The target was an IDEAL domain-containing protein from Bacillales, and the sequence used may represent just one domain of it. Its binding site was a largely helical surface with a short loop, where hydrophobic side chains lay among charged ones.

Target sequence: MKNEKLPSELVKSYLANKKNQDATLQDTFIEMIIHESILINKRTQLEQQIDQALDKRNKPLFLKLSSEINELLKMFGT

The starting design was a minibinder of 79 residues with three helices: SERVRAALQMIIDVASEILNELTEEVLEVIFGEPEIESPEAAAELEAEERRVRSRFMTAFRIDLDLKVIQSNLTRLLNQ

This is the structural model for those sequences.
């Protein structure tokens, strides 16, 4: 009786901990997908803007856009 | 995990240096003002501009992709 309850309570505790770990991992995974989607969208925008700056030979814009990636990552990486 | 993070940073450092060198080439070749004395020189410059632009855009994409991966790894480790 005691041994049956003790193993059963350990199994219940293990399953509860595993379920909580899975929920925490799901939240982390969802956050990473959202974070990656935002960065990929900004990457695409920067790439298009750089391409346009080269087409128009706009040197000041090219230099500004070339430097913006570090600022972008500071925005999302802290 | 420490080895992986260090290896990624080394790769990023190399990619960023290549991007910096290609940025300087863009400034010299595309935004420079060379004296063009012949149709052959003009054609050579246009070909060089295309090569430099292609290399820069490739290096830019690689650098951004690596930094996105690094950002994702950092966020995962901070959770």
């Amino acid at each position: 009786m005691k041994n049956e309850k003790l193993p059963s309570e350990l199994v219940k505790s293990y399953l509860a901990n595993k379920k909580n770990q899975d929920a925490t991992l799901q939240d982390t995974f969802i956050e990473m997908i959202i974070h990656e989607s935002i960065l990929i969208n900004k990457r695409t925008q920067l790439e298009q803007q750089i391409d346009q700056a080269l087409d128009k030979r706009n040197k000041p814009l090219f230099l500004k856009l070339s430097s913006e990636i570090n600022e972008l990552l500071k925005m999302f990486g802290t | 995990s420490e080895r992986v993070r260090a290896a990624l940073q080394m790769i990023i450092d190399v990619a960023s240096e290549i991007l910096n060198e290609l940025t300087e080439e863009v400034l010299e070749v595309i935004f420079g003002e060379p004296e063009i004395e012949s149709p052959e020189a003009a054609a050579e410059l246009e070909a060089e501009e295309r090569r430099v632009r292609s290399r820069f855009m490739t290096a830019f994409r690689i650098d951004l992709d690596l930094k996105v991966i690094q950002s994702n790894l950092t966020r995962l480790l901070n959770q």

All structures were computed, and whether a change helped or hurt binding was likewise a prediction that no measurement confirmed. Each step made one substitution in the incumbent, the best design up to that point. Target residues are identified as such, and all others belong to the binder.

## Step 1: Phe56Met

Phe56Met, in helix 2, was neither favored nor disfavored by the calculation. Methionine lay against target Phe62 as the ring had, which suggested that a flexible hydrophobic chain could do the same job. Nearby contacts were reshuffled, with Phe60 exchanging target Ile50 for target Arg43 and Ile69. The starting design remained the incumbent.

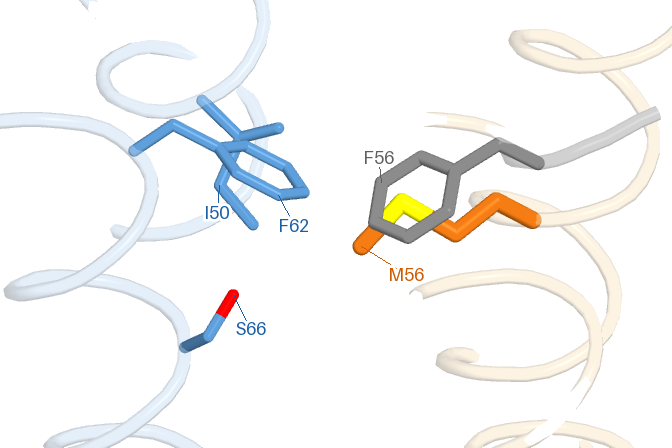
Phe56Met beside target Ile50, Phe62 and Ser66, with the old side chain in gray, the new one in orange and target residues in blue. These views use one predicted model apiece and draw its polar contacts as dashes; only those that persist from model to model count as bonds in the text.

## Step 2: Glu49Trp

With Glu49Trp in helix 2, the design was predicted to bind worse, so glutamate stayed. It had formed a salt bridge with target Arg57, whereas tryptophan only grazed target Leu54, Asp55 and Arg57. Hydrogen bonds from Ile30 to target Arg57 and from Arg53 to target Asp51 also disappeared. The charge pair may therefore have helped organize its surroundings.

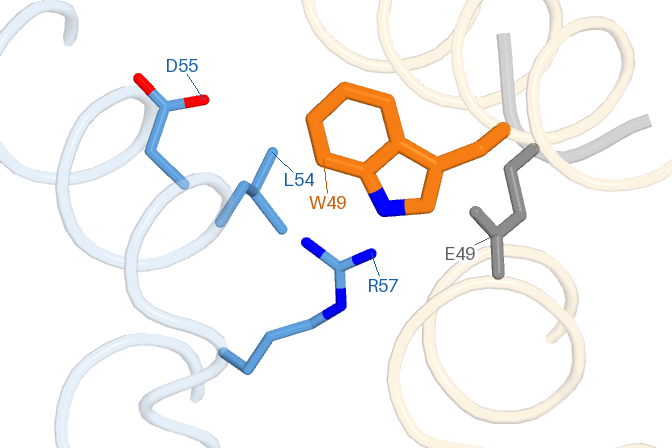
Glu49Trp with target Leu54, Asp55 and Arg57.

## Step 3: Arg53Trp

The calculation disfavored Arg53Trp, one turn further along helix 2, and it was dropped. Arginine had paired with target Asp51 and Asp55, hydrogen-bonded to the backbone of the former and rested on target Leu54. The variant could not be placed reliably, so its contacts were unknown, but a neutral ring was probably a poor replacement for a positive charge between two acids.

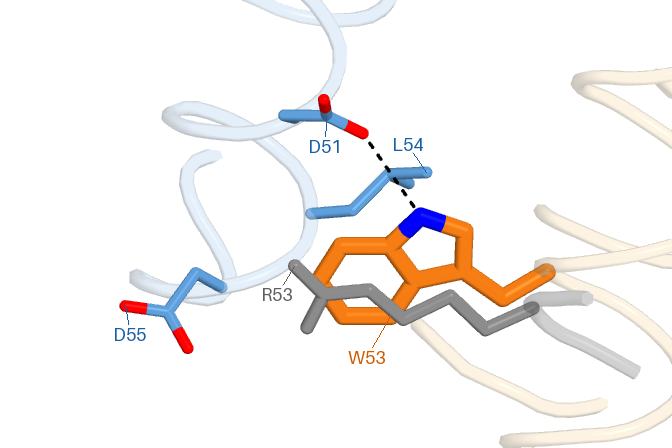
Arg53Trp near target Asp51, Leu54 and Asp55.

## Step 4: Arg75Leu

Arg75Leu, in helix 3, left predicted binding about the same and was not adopted. Arginine had made a salt bridge with target Glu31, touched target His35 and donated a hydrogen bond to the backbone of target Phe76. Leucine simply leaned against target Glu31 and Met32. Either the polar bonds were worth little or the new nonpolar contact made up for them.

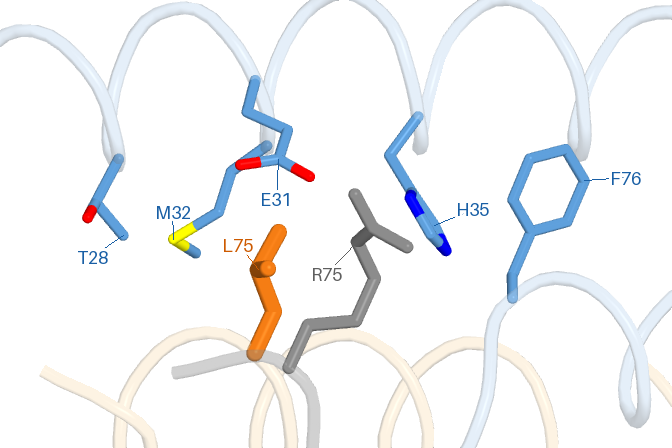
Arg75Leu among target Glu31, Met32, His35 and Phe76.

## Step 5: Arg75Phe

Arg75Phe was also neutral in the calculation, and the incumbent stood. Like leucine, phenylalanine gave up arginine's polar bonds and settled against target Glu31 and Met32. Elsewhere, Phe56 reached target Ile50 and Phe60 reached target Ile69, yet these added contacts brought no clear predicted benefit.

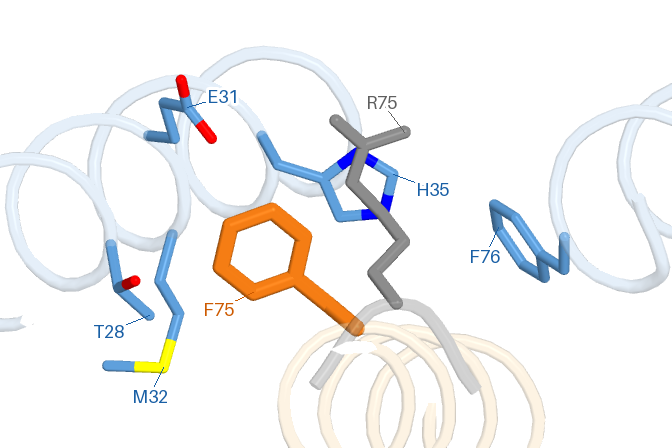
Arg75Phe with target Glu31, Met32, His35 and Phe76.

## Step 6: Ile30Leu

Predicted binding hardly changed with Ile30Leu in helix 1, so isoleucine was retained. The original residue had hydrogen-bonded through its backbone to target Arg57, while leucine contacted target Leu54 instead. These side chains differ only in their branching, and trading the polar contact for a hydrophobic one appeared to be an even exchange.

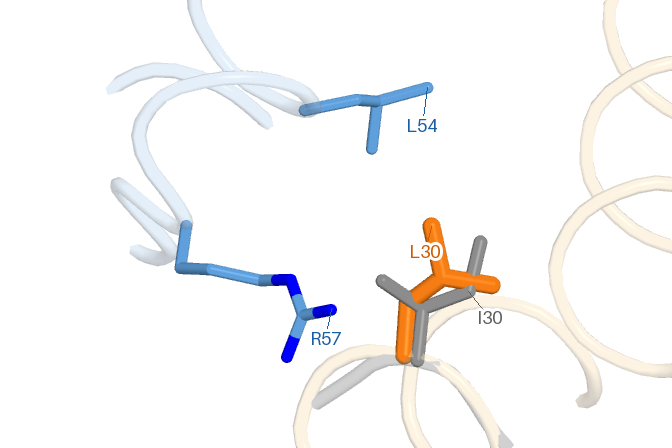
Ile30Leu next to target Leu54 and Arg57.

## Step 7: Leu27Phe

Leu27Phe, in helix 1, was disfavored by the calculation and discarded. Both side chains sat against target Lys59, Phe62 and Leu63, so the contacts did not explain the result. The larger, more rigid ring may have fitted the same space less comfortably.

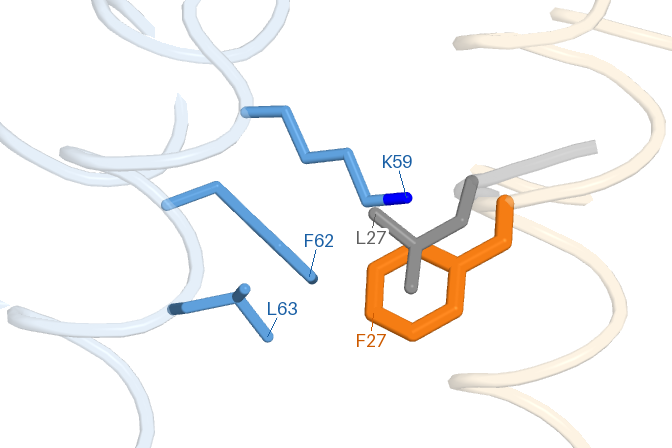
Leu27Phe against target Lys59, Phe62 and Leu63.

## Step 8: Glu49Arg

The Glu49Arg variant was predicted to bind far worse and was rejected. It removed the acidic partner of target Arg57, and no dependable binding arrangement emerged. Reversing the charge would set one arginine against another, a repulsion that could explain why the penalty exceeded that of neutral tryptophan.

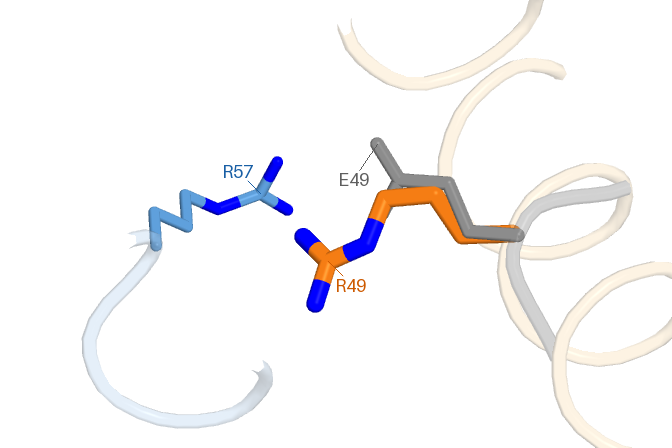
Glu49Arg near target Arg57, with the variant laid onto the earlier design's pose.

## Step 9: Phe31Trp

Phe31Trp, in helix 1, came out level with the incumbent in predicted binding and was not carried forward. Tryptophan preserved phenylalanine's contacts with target Leu54, Arg57, Asn58, Lys59 and Phe62, and added a hydrogen bond to the backbone of target Arg57. This patch around the target's loop seemed to accept either aromatic ring without rewarding the extra bond.

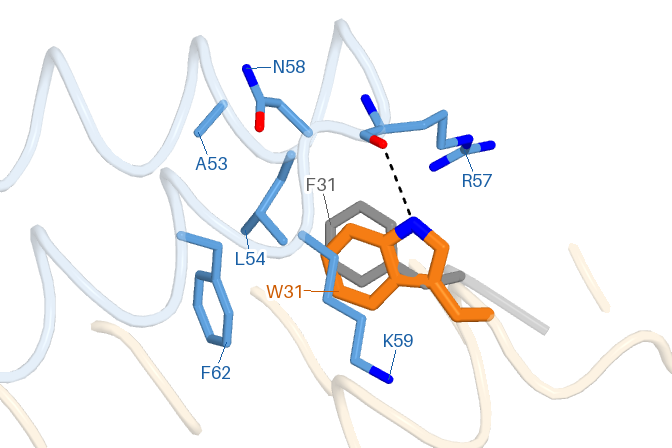
Phe31Trp amid target Leu54, Arg57, Asn58, Lys59 and Phe62.

## Step 10: Arg61Gln

The calculation was indifferent to Arg61Gln in helix 2, and arginine stayed. Its salt bridge with target Glu47 became a hydrogen bond from glutamine, while several packing contacts shifted and Lys67 lost its hydrogen bond to target Asn70. A neutral polar partner apparently sufficed for this target acid, a reminder that salt bridges differ in value.

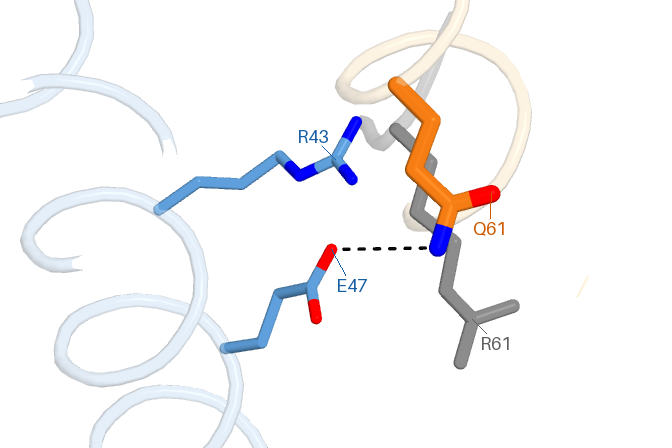
Arg61Gln beside target Arg43 and Glu47.

## Step 11: Ser71Asn

Ser71Asn, in helix 3, made no appreciable difference to predicted binding and was set aside. Asparagine maintained serine's hydrogen bond to target His35 and, being longer, also reached target Leu73 and Thr78. Those additional contacts presumably contributed little.

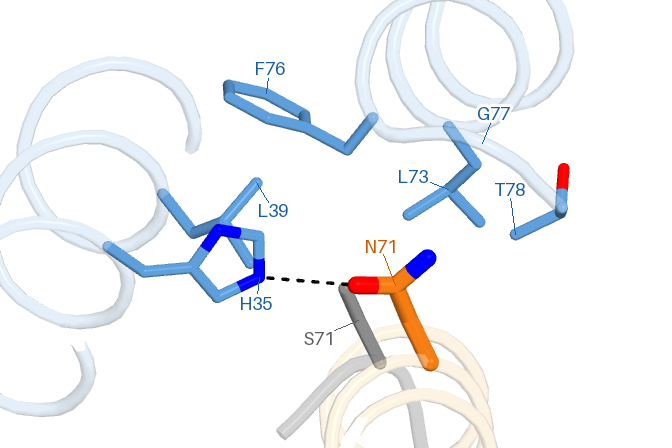
Ser71Asn with target His35, Leu73 and Thr78.

## Step 12: Lys67Arg

Lys67Arg, in helix 3, was favored by the calculation, and this variant became the incumbent. Lysine had hydrogen-bonded to target Asn70 and touched target Leu73. Arginine bonded instead to the backbone of target Leu73 and lay against both that residue and target Phe76. Its broad, flat guanidinium group may have suited a spot offering both a backbone acceptor and nonpolar surface.

The benefit could also have arisen elsewhere. Ile30 gained contact with target Leu54, and Phe56 with target Ile50 and Ile69. Meanwhile Leu64, Val68 and Ser71 lost their respective contacts with target Ile69, Leu39 and His35.

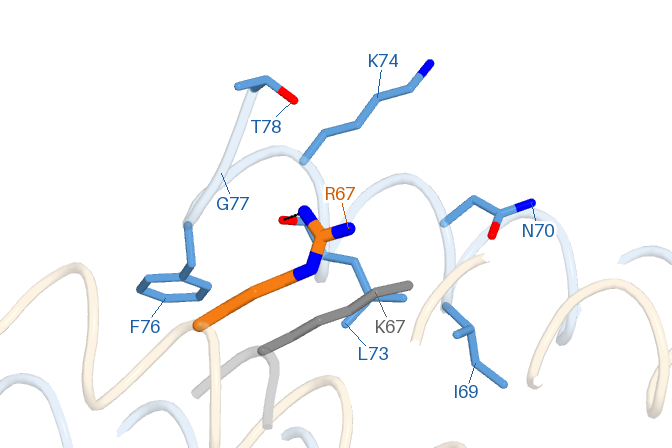
Lys67Arg near target Asn70, Leu73 and Phe76.

## Step 13: Arg53Pro

Made in the new incumbent, Arg53Pro was strongly disfavored by the calculation and was not kept. It removed the side chain that bridged target Asp51 and Asp55, and the variant had no trustworthy placement. Proline also lacks the backbone amide hydrogen needed within a helix, so distortion of helix 2 may have compounded the loss of charge.

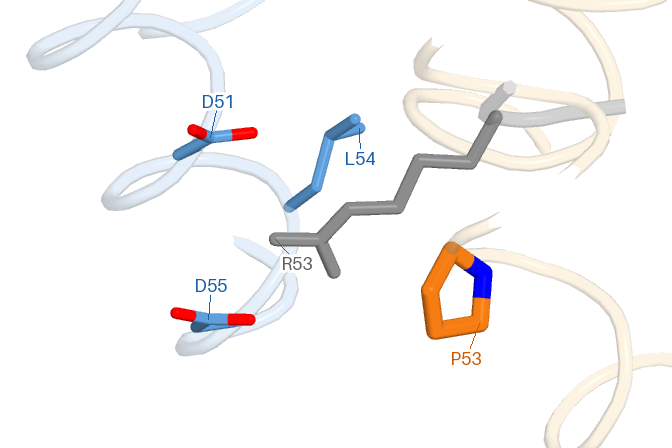
Arg53Pro by target Asp51, Leu54 and Asp55, with the variant superimposed on the earlier design's pose.

## Step 14: Arg75His

The design carrying Arg75His was predicted to bind worse, leaving the incumbent in place. Histidine retained the contact that arginine now made with target Met32 but lost the salt bridge to target Glu31. That loss alone was an incomplete explanation, because leucine and phenylalanine had been tolerated. Histidine, being more polar, may have compensated less well, although it was also tested in a different incumbent.

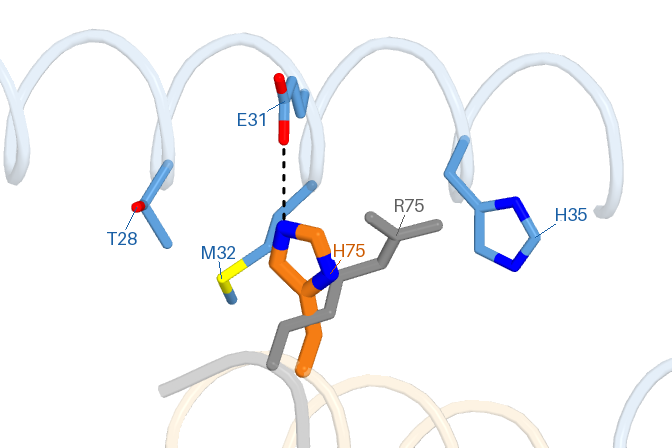
Arg75His alongside target Thr28, Glu31, Met32 and His35.

## Step 15: Leu66Pro

The calculation favored Leu66Pro, which joined Lys67Arg in the incumbent. Leucine had made no consistent contact with the target, whereas proline nestled against target Glu36, Ile40 and Phe76, and the binder shifted its position. In helix 1, Leu8 now met target Gly77, while Ile12 and Ala15 met target Leu73. Ile30 parted from target Leu54, and both the Asp63 contact and the Arg67 hydrogen bond with target Leu73 were lost.

Position 66 lay at the start of helix 3, where proline is much easier to accommodate than in mid-helix. Its rigid ring may have encouraged an arrangement that brought more of helix 1 onto the target.

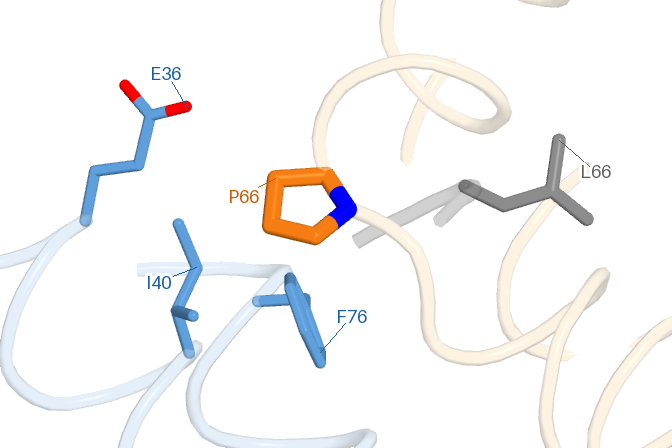
Leu66Pro with target Glu36, Ile40 and Phe76, the old binder laid onto the new pose.

## Step 16: Leu64Glu

With Leu64Glu, at the end of helix 2, the design was predicted to bind far worse, and leucine was kept. It had fitted against target Arg43, Leu72, Leu73 and Phe76, with its backbone hydrogen-bonded to that arginine. The variant could not be positioned with any certainty. Burying a carboxylate in this mostly hydrophobic cluster probably cost more than the nearby positive charge could repay.

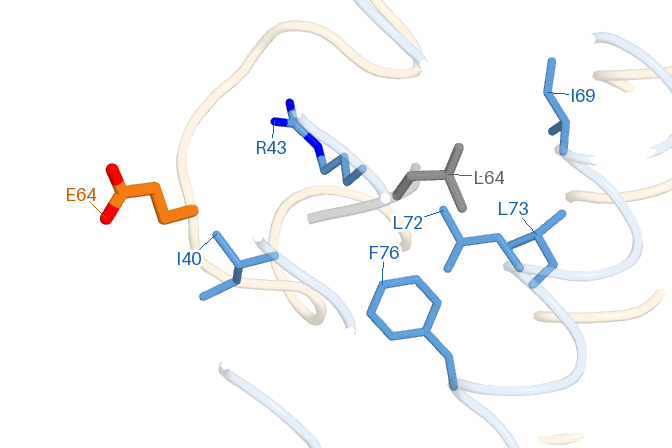
Leu64Glu among target Arg43, Leu72, Leu73 and Phe76, with the variant overlaid on the earlier design's pose.

## Step 17: Leu27Asp

Leu27Asp was neutral for predicted binding and did not displace the incumbent. Leucine's packing against target Lys59, Phe62 and Leu63 gave way to a salt bridge with that lysine, and Thr23 gained contact with target Ser66. Unlike position 64, this position may have been exposed enough for a charge pair to replace hydrophobic contact.

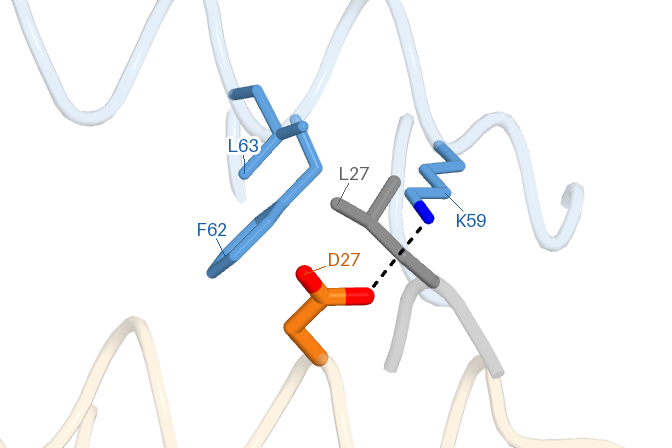
Leu27Asp beside target Lys59, Phe62 and Leu63.

## Step 18: Glu49Trp

Glu49Trp, now tried alongside Arg67 and Pro66, was again disfavored by the calculation and dropped. Tryptophan only brushed target Leu54 and Arg57, and both the salt bridge and Ile30's backbone hydrogen bond to that arginine vanished. Ala15 also lost touch with target Leu73. The preference for glutamate thus seemed to have survived the binder's shift.

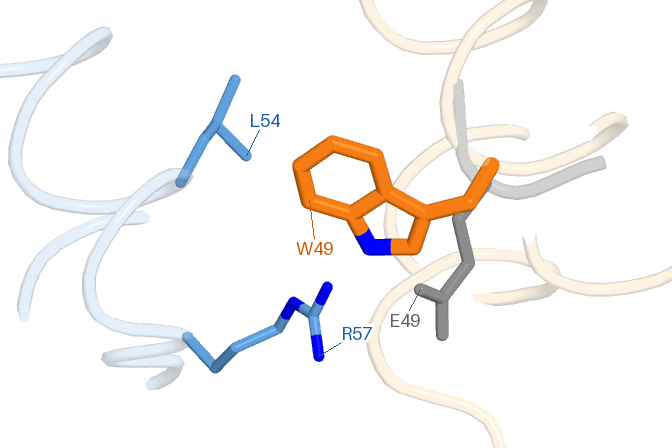
Glu49Trp next to target Leu54 and Arg57.

## Step 19: Ile69Lys

Ile69Lys, in the binder's helix 3, was predicted to bind about as well as the incumbent and was not adopted. Lysine preserved isoleucine's contact with target Phe76, plausibly through its hydrocarbon stem, and added a hydrogen bond to that residue's backbone. Ile12 reached target Gly77, but Ala15 left target Leu73 and Phe56 left target Ile69, so gains and losses may have cancelled.

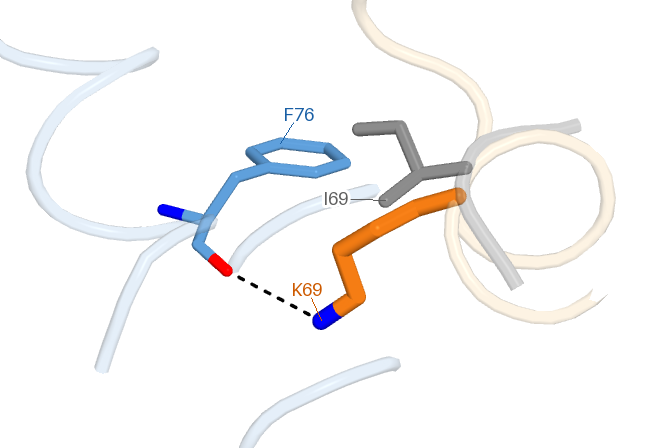
Ile69Lys against target Phe76.

## The final design

The best design overall carried Lys67Arg and Leu66Pro. It was predicted to bind far better than the starting design, and its interface was modelled with confidence.

Final sequence: SERVRAALQMIIDVASEILNELTEEVLEVIFGEPEIESPEAAAELEAEERRVRSRFMTAFRIDLDPRVIQSNLTRLLNQ

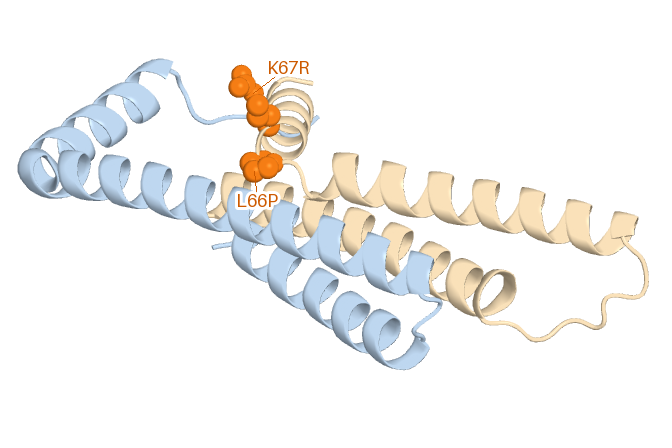
The whole final complex, with the target in pale blue, the binder in pale orange and the side chains changed by Leu66Pro and Lys67Arg as orange spheres.

## What this target wanted from a binder

The predictions favored a hydrophobic face with matched charges at one end. Glu49 supplied an acid for target Arg57, and Arg53 a base for target Asp51 and Asp55. Every replacement tried at these two positions was disfavored. At the other end, nonpolar Leu64 met target Leu72, Leu73 and Phe76. Between them, Phe56, Met57 and Phe60 gathered around target Ile50, although the last two were never varied. Position 56 also accepted methionine, and position 31, by the target's loop, took either phenylalanine or tryptophan.

The predicted gains came from proline at 66 and arginine at 67, at the start of helix 3. Both altered contacts well beyond their own positions, and Arg67 had no steady target contact in the final model, so its continued value was uncertain. In that model, helix 1 contributed nonpolar contacts from Leu8, Ile12 and Ala15, along with hydrogen bonds from Ser16 and Asn20 to target Asn70.

The calculation argued most strongly against a positive charge at 49, proline within helix 2 at 53 and an acid at 64. It also disfavored tryptophan at 49 or 53, phenylalanine at 27 and, before the binder shifted, histidine at 75. Extra contacts at 31, 69 or 71 brought no clear reward. The favored designs kept the charge pairs at 49 and 53 and the hydrophobic face intact while changing the start of helix 3.